An isoleucine sits on a loop between helices of the acyl carrier protein from Xanthomonas oryzae pv. oryzae, offering a greasy handhold with aspartates nearby. Our binder is a nanobody that settles over it. Every structure and binding effect here is a model prediction, and experiments might tell a different story.

Target sequence: MPISSPANRRHDRNTLHVHFRLTSLQQATRRDRMTQETFIENFISATDFQEPVEVTLDTVLLELPEWDSLAALGVIVMFDMEYSKTITGDDLTAAITVGDLYKLTEA

Starting nanobody: EVQLVESGGGQVETGGSLRLSCQASGSLDSLLSVAWFRQRPGKEREFVATIIIKNGIETYGSSVKGRFTISRDNAKSTVYLQMNSLKPEDTAVYYCYAASPFGESWGQGTQVTVSS

Co-folded model of the target and the binder:
């Protein structure tokens, strides 16, 4: 089963964020495509924590064992890529919980 | 840098209400967010509510949503926590917390006791 290098194809062809957004709008339409659970999954992926942690909207960011400036940067990138929103370091400092971050997707 | 002083704690029966106050030493507009945390007996400190100063967005912990309301009065440099429909499990020391670009501040805490 020959497979092209996934990382190289994915990176070089990553106009997918535009096509994915258009496709997601069409598939989701207005079906509440953004759910709290999807945001939590995106958050966990964006932080790239080494150890599994339970995350809810009540989770306090600074109490996450691996929360640091690199995780925060990952979250900023995730907001741009998944939600088309630019958030700042001050936005992250103001946020106490994962729920505070989720609310930024609704603004 | 910013000093926070809580007040309004006390004892109340189940189903009752209390309003906590958190007075900041400077303008609320210099802060990024103000939050309430609580520490129940024998438990770790937990999130209760936050208000983001710039846009007024409020977030609540799942155990208090619908019963507690965070608000502010800029003229008094004060953030409030209105606590309604209180339950014995709301018994805790309540702490005010503020985040700013220059660091974080905690108040000394105020005791809330909800009797059966």

Numbering runs sequentially along each chain, with no antibody scheme. At the start, the binder's Phe37, Phe47 and Tyr97 surround that isoleucine, the target's Ile96. Each variant is built on and compared with the reference, the best design so far.

Problem: Would you expect swapping the binder's Thr59 to His, in CDR2, to loosen its hold?

Solution: Yes, the predicted hold is far looser. Threonine rests against the target's Gly99 and Asp100 and hydrogen-bonds to the latter. With histidine, no reliable pose emerges. The ring may be too bulky for a spot that suits a short hydroxyl side chain.

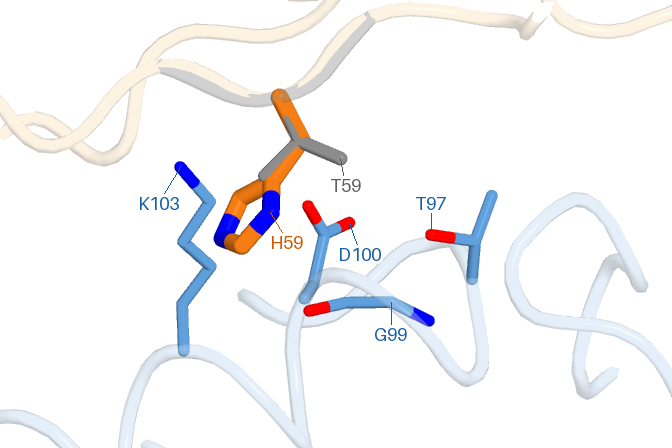
Thr59 to His, overlaid on the earlier pose near the target's Gly99 and Asp100, with the old side chain gray, the new one orange and target residues blue. Throughout, dashed lines are the polar contacts of just the one model drawn; some don't hold up in repeat predictions, and the text doesn't count them.

Problem: How would you summarise the effect of Ser33 to Val in CDR1, with Tyr97 to Thr and Ser100 to Val in CDR3?

Solution: Greatly reduced predicted binding. The binder's Ser33 hydrogen-bonds to the backbone of the target's Ala94, which valine's side chain cannot do, and threonine offers the target's Ile96 less surface than tyrosine. The binder's Ser100 only grazed the target's Thr93. The variant has no dependable pose, and no single swap can be blamed.

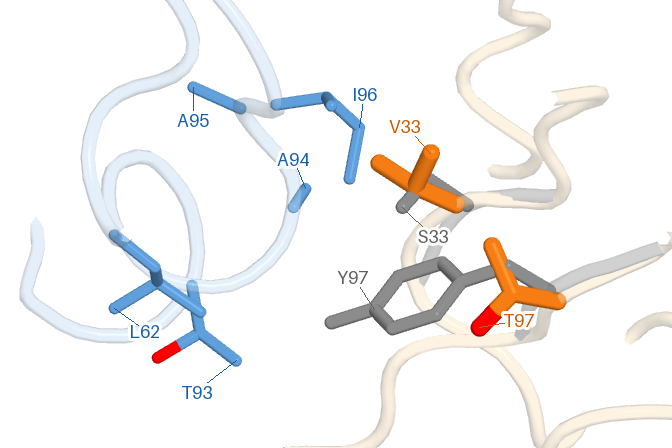
Ser33 to Val and Tyr97 to Thr, overlaid on the earlier pose near the target's Ala94 and Ile96.

Problem: Is the Ser33 to Asp variant predicted to be the better binder?

Solution: No, it is predicted far worse, with no convincing placement. Serine's hydroxyl can donate a hydrogen bond to the backbone at the target's Ala94. Aspartate normally cannot, and it probably brings unwelcome bulk and charge into a close fit.

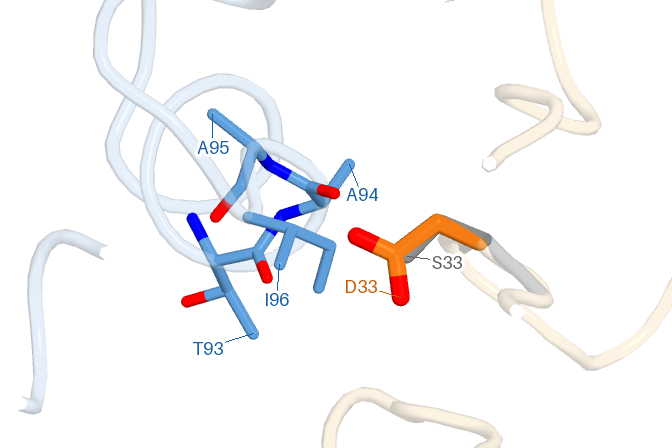
Ser33 to Asp, overlaid on the earlier pose beside the target's Thr93 through Ile96.

Problem: In the model, does Tyr97 to Arg tighten or loosen the complex?

Solution: It loosens the modelled complex. Tyrosine lies against the target's Ile96, whereas arginine only brushes that residue and Leu62. The binder's Ala35 moves against the isoleucine, but its Ser62 loses a backbone hydrogen bond to the target's Asp58. A flexible, charged chain seems a poor substitute for a ring on this nonpolar patch.

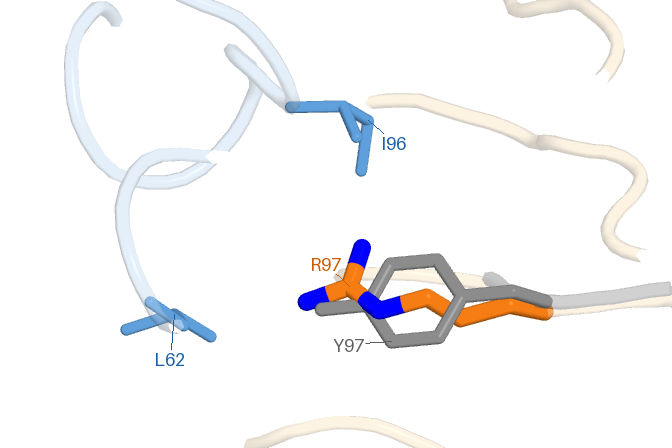
Tyr97 to Arg beside the target's Leu62 and Ile96.

Problem: With Leu32 to Phe in CDR1, plus Tyr97 to Met and Ser100 to Arg, is binding stronger or weaker?

Solution: Much weaker, the model predicts, and the pose becomes uncertain. The binder's Leu32 nestles against the target's Asp90, Thr93 and Ala94. Phenylalanine might crowd that spot, methionine removes a ring from the target's Ile96, and arginine adds bulk near its Thr93. Any of these could contribute.

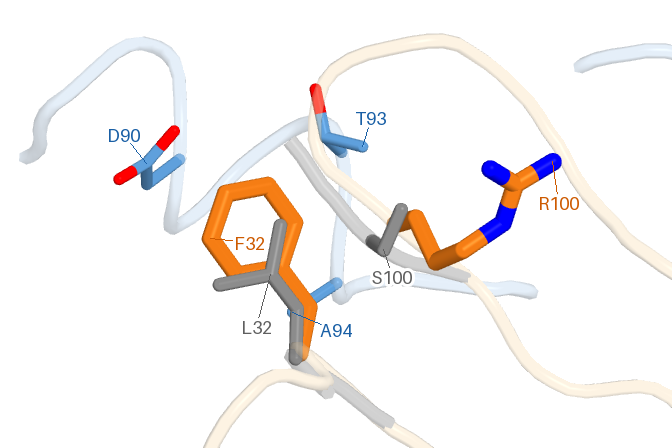
Leu32 to Phe and Ser100 to Arg, overlaid on the earlier pose near the target's Asp90, Thr93 and Ala94.

Problem: Would you expect Ser33 to Arg to loosen the binder's hold?

Solution: Yes, the predicted hold weakens sharply, and no trustworthy pose remains. Arginine can donate hydrogen bonds, but it is far longer than the serine tucked against the target's Ala94. Both charges have now fared badly here, suggesting that size and geometry matter more than sign.

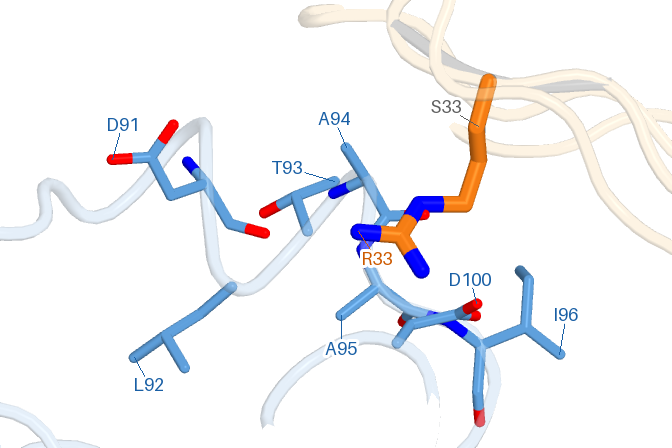
Ser33 to Arg, overlaid on the earlier pose among target residues including Asp91, Ala94 and Asp100.

Problem: What is the binding consequence of Thr50 to Gly, Ile52 to Arg and Thr59 to Pro, all in CDR2?

Solution: Much reduced predicted binding, in a different pose. The binder's Thr59 gives up its hydrogen bond to the target's Asp100, and Pro59 lands on the target's Leu25. The binder's Arg52 meets the target's Ala28 and forms a salt bridge with its Asp32, but also lies near its like-charged Arg31. These contacts evidently do not replace the original site.

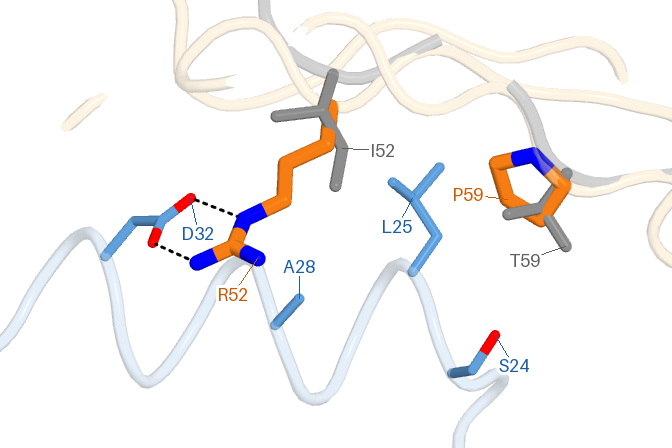
Thr59 to Pro and Ile52 to Arg, with the old binder overlaid on the new pose near the target's Leu25, Ala28 and Asp32.

Problem: Do Ser33 to Asn, Ile57 to Glu and Tyr97 to Gln together make a better predicted binder?

Solution: No, a far worse one, without a settled pose. In CDR2, glutamate could in principle pair with the target's Lys103, which the binder's Ile57 leans on. But the variant also disturbs the contacts with the target's Ala94 and Ile96, so that idea gets no separate test.

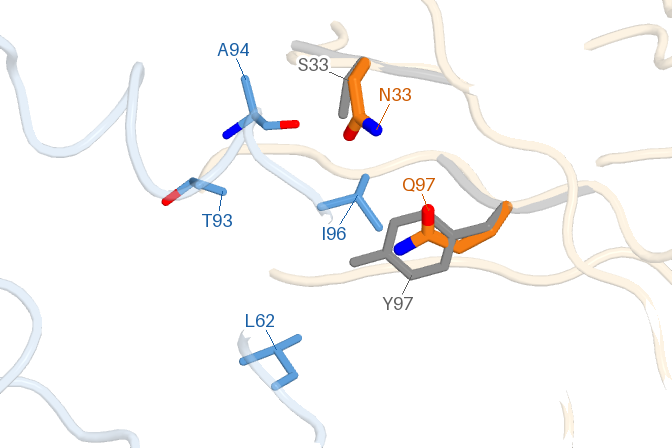
Ser33 to Asn and Tyr97 to Gln, overlaid on the earlier pose near the target's Ala94 and Ile96.

Problem: Does Tyr97 to Ser tighten or loosen the modelled complex?

Solution: It loosens the modelled complex greatly. Tyrosine covered the target's Ile96, while serine makes no lasting contact with the target. Both carry a hydroxyl, so the ring's reach and surface are probably what count.

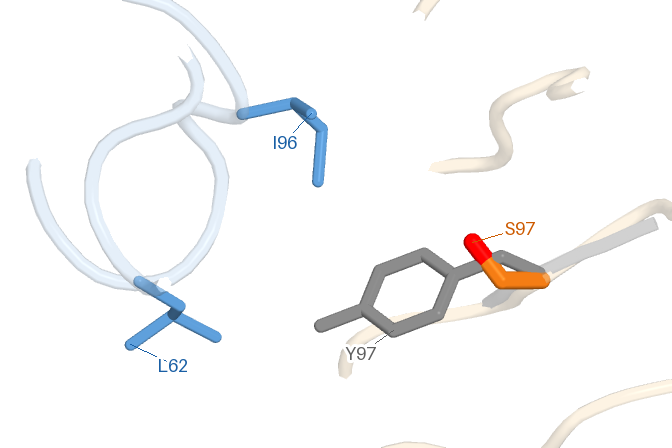
Tyr97 to Ser near the target's Leu62 and Ile96.

Problem: Pick the word for binding with Ala35 to Thr, Thr50 to Ser and Ala99 to Ser, one in each CDR: stronger or weaker?

Solution: Weaker, and by a wide predicted margin. The original residues only skim the target: Ala35 at its Ile96, Thr50 at its Ile96 and Asp100, and Ala99 at its Thr93. Yet the variant cannot be placed reliably. Such light contacts do not explain so large a loss.

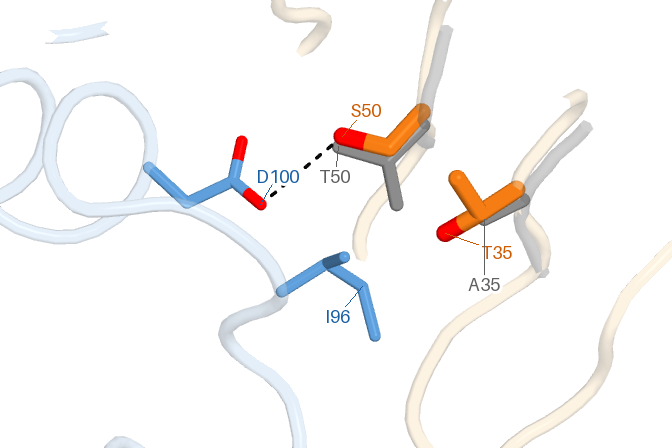
Thr50 to Ser and Ala35 to Thr near the target's Ile96 and Asp100.

Problem: Would you expect Glu58 to Thr in CDR2, with Ser100 to Glu and Glu104 to Arg in CDR3, to loosen the hold?

Solution: No, the predicted hold tightens, and this variant becomes the reference. The binder's Thr58 makes a backbone hydrogen bond with the target's Lys103, and its Arg104 lies against the target's Leu62; the glutamates had only brushed those residues. The binder's Ile52 also settles on the target's Ala94, while its Glu100 still just grazes the target's Thr93. Less negative charge may suit this acidic site, but the swaps cannot be credited separately.

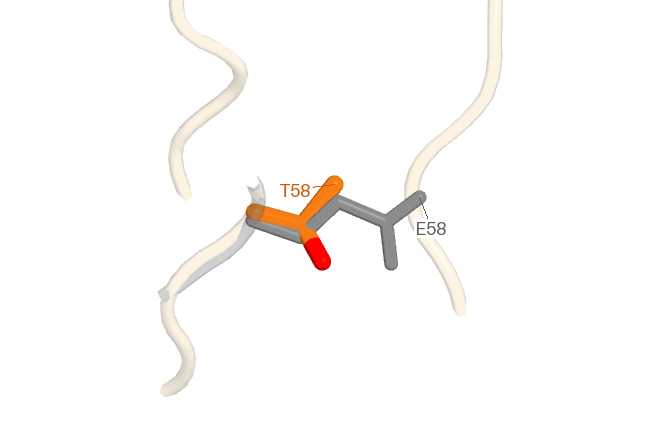
Glu58 to Thr, with no target residue close enough to be drawn.

Problem: How would you sum up the effect of Ser33 to Gln on this reference?

Solution: Sharply reduced predicted binding, with no credible pose. Glutamine is neutral and can donate hydrogen bonds, yet it fares like aspartate and arginine. All are larger than serine, which points to limited room against the target's Ala94.

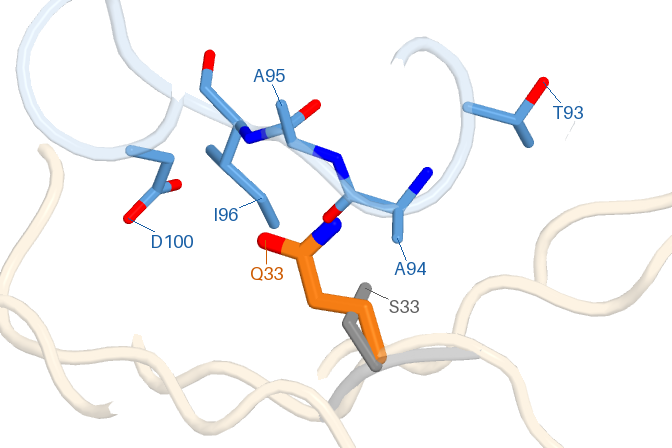
Ser33 to Gln, overlaid on the earlier pose near the target's Ala94, Ile96 and Asp100.

Problem: Is the Ile57 to Val variant predicted to be the better binder?

Solution: Yes, it is predicted better and becomes the reference. Valine keeps isoleucine's contact with the target's Lys103, and the binder's Thr50 gains a hydrogen bond to the target's Asp100. Trimming one carbon may let CDR2 sit more snugly.

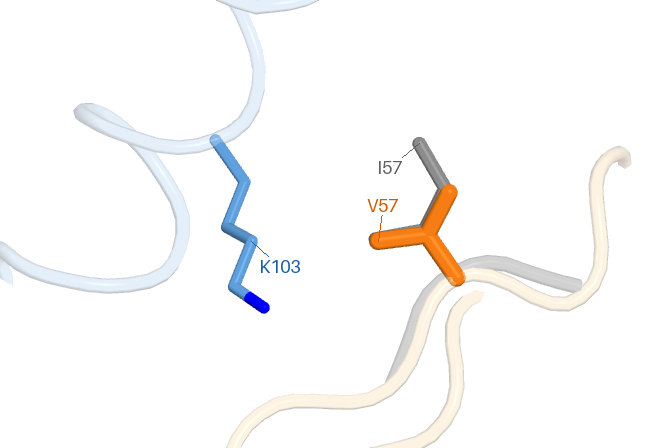
Ile57 to Val beside the target's Lys103.

Problem: In the model, does Asn55 to Tyr, in CDR2, tighten or loosen the complex?

Solution: It tightens the modelled complex, and the swap is kept. Asparagine had no consistent partner. Tyrosine rests on the target's Asp91 and Leu104 and hydrogen-bonds to the aspartate, although the binder's Ile52 leaves the target's Ala94. A ring tipped with a hydroxyl seems well matched to this mixed greasy and acidic surface.

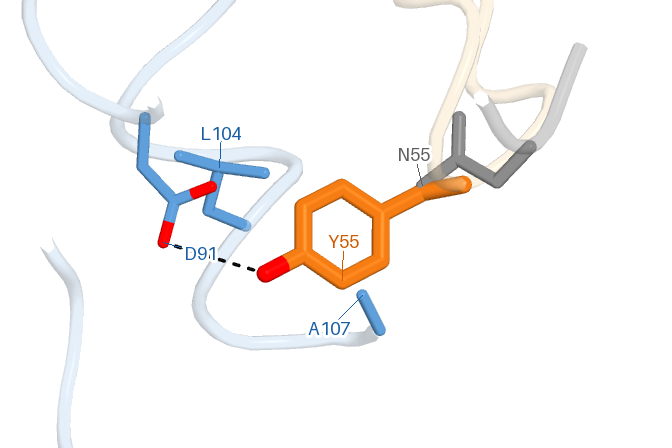
Asn55 to Tyr near the target's Asp91, Leu104 and Ala107.

Problem: With Ser30 to Asn, in CDR1, is binding stronger or weaker?

Solution: Neither; it is predicted about equal, so the reference stands. Neither side chain engages the target steadily, which probably explains the indifference.

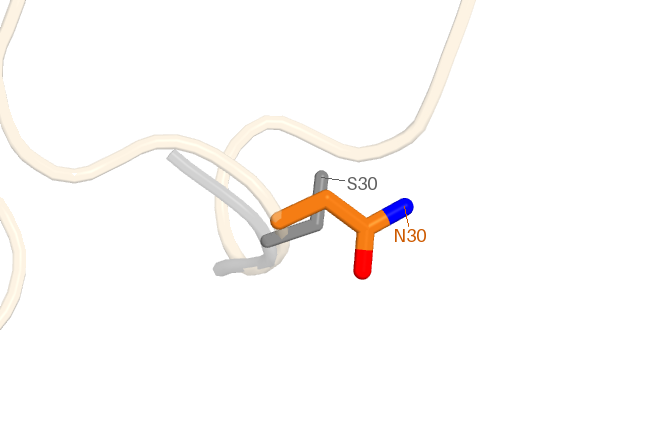
Ser30 to Asn, with no target residue near enough to be drawn.

Problem: Would you expect Leu32 to Glu, Lys54 to Arg and Tyr97 to Trp to loosen the hold?

Solution: Yes, the predicted hold is far looser, with no clear pose. Glutamate would put negative charge beside the target's Asp90, and tryptophan may be oversized at its Ile96. Arginine could in principle keep the salt bridge from the binder's Lys54, in CDR2, to the target's Asp91. The individual effects remain unresolved.

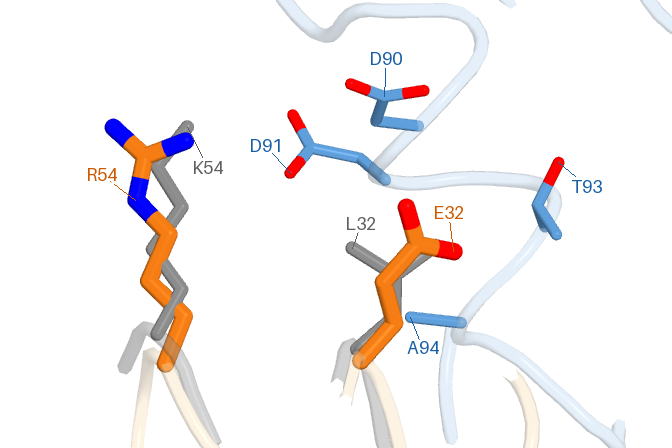
Leu32 to Glu and Lys54 to Arg, overlaid on the earlier pose near the target's Asp90, Asp91, Thr93 and Ala94.

The best design carries Asn55 to Tyr, Ile57 to Val, Glu58 to Thr, Ser100 to Glu and Glu104 to Arg. It is predicted to bind far better than the start, with a confidently modelled interface.

Final nanobody: EVQLVESGGGQVETGGSLRLSCQASGSLDSLLSVAWFRQRPGKEREFVATIIIKYGVTTYGSSVKGRFTISRDNAKSTVYLQMNSLKPEDTAVYYCYAAEPFGRSWGQGTQVTVSS

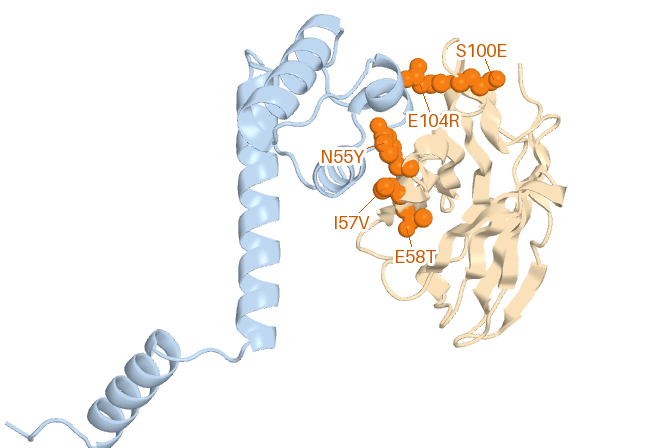
The final complex, with the target pale blue, the binder pale orange and the side chains that differ from the start as orange spheres.

So what does this target want? The predictions favor aromatic cover for its Ile96, from the binder's Phe37, Phe47 and Tyr97. Against its Ala94, they favor the small, hydrogen-bonding Ser33, with Leu32 alongside. The target's aspartates take polar partners: Asp100 pairs with the binder's Thr50 and Thr59, Asp91 with Lys54 and Tyr55, and Asp58 with Ser62. At the edges, the binder's Ile52 and Tyr55 cover the target's Leu104, a compact Val57 meets its Lys103, and Arg104 rests on its Leu62.

On the binder, the predictions argue against enlarging Ser33, trading the ring of Tyr97 for a small or charged side chain, and putting histidine at position 59. They favor keeping that core intact and adding contacts around it, especially through CDR2.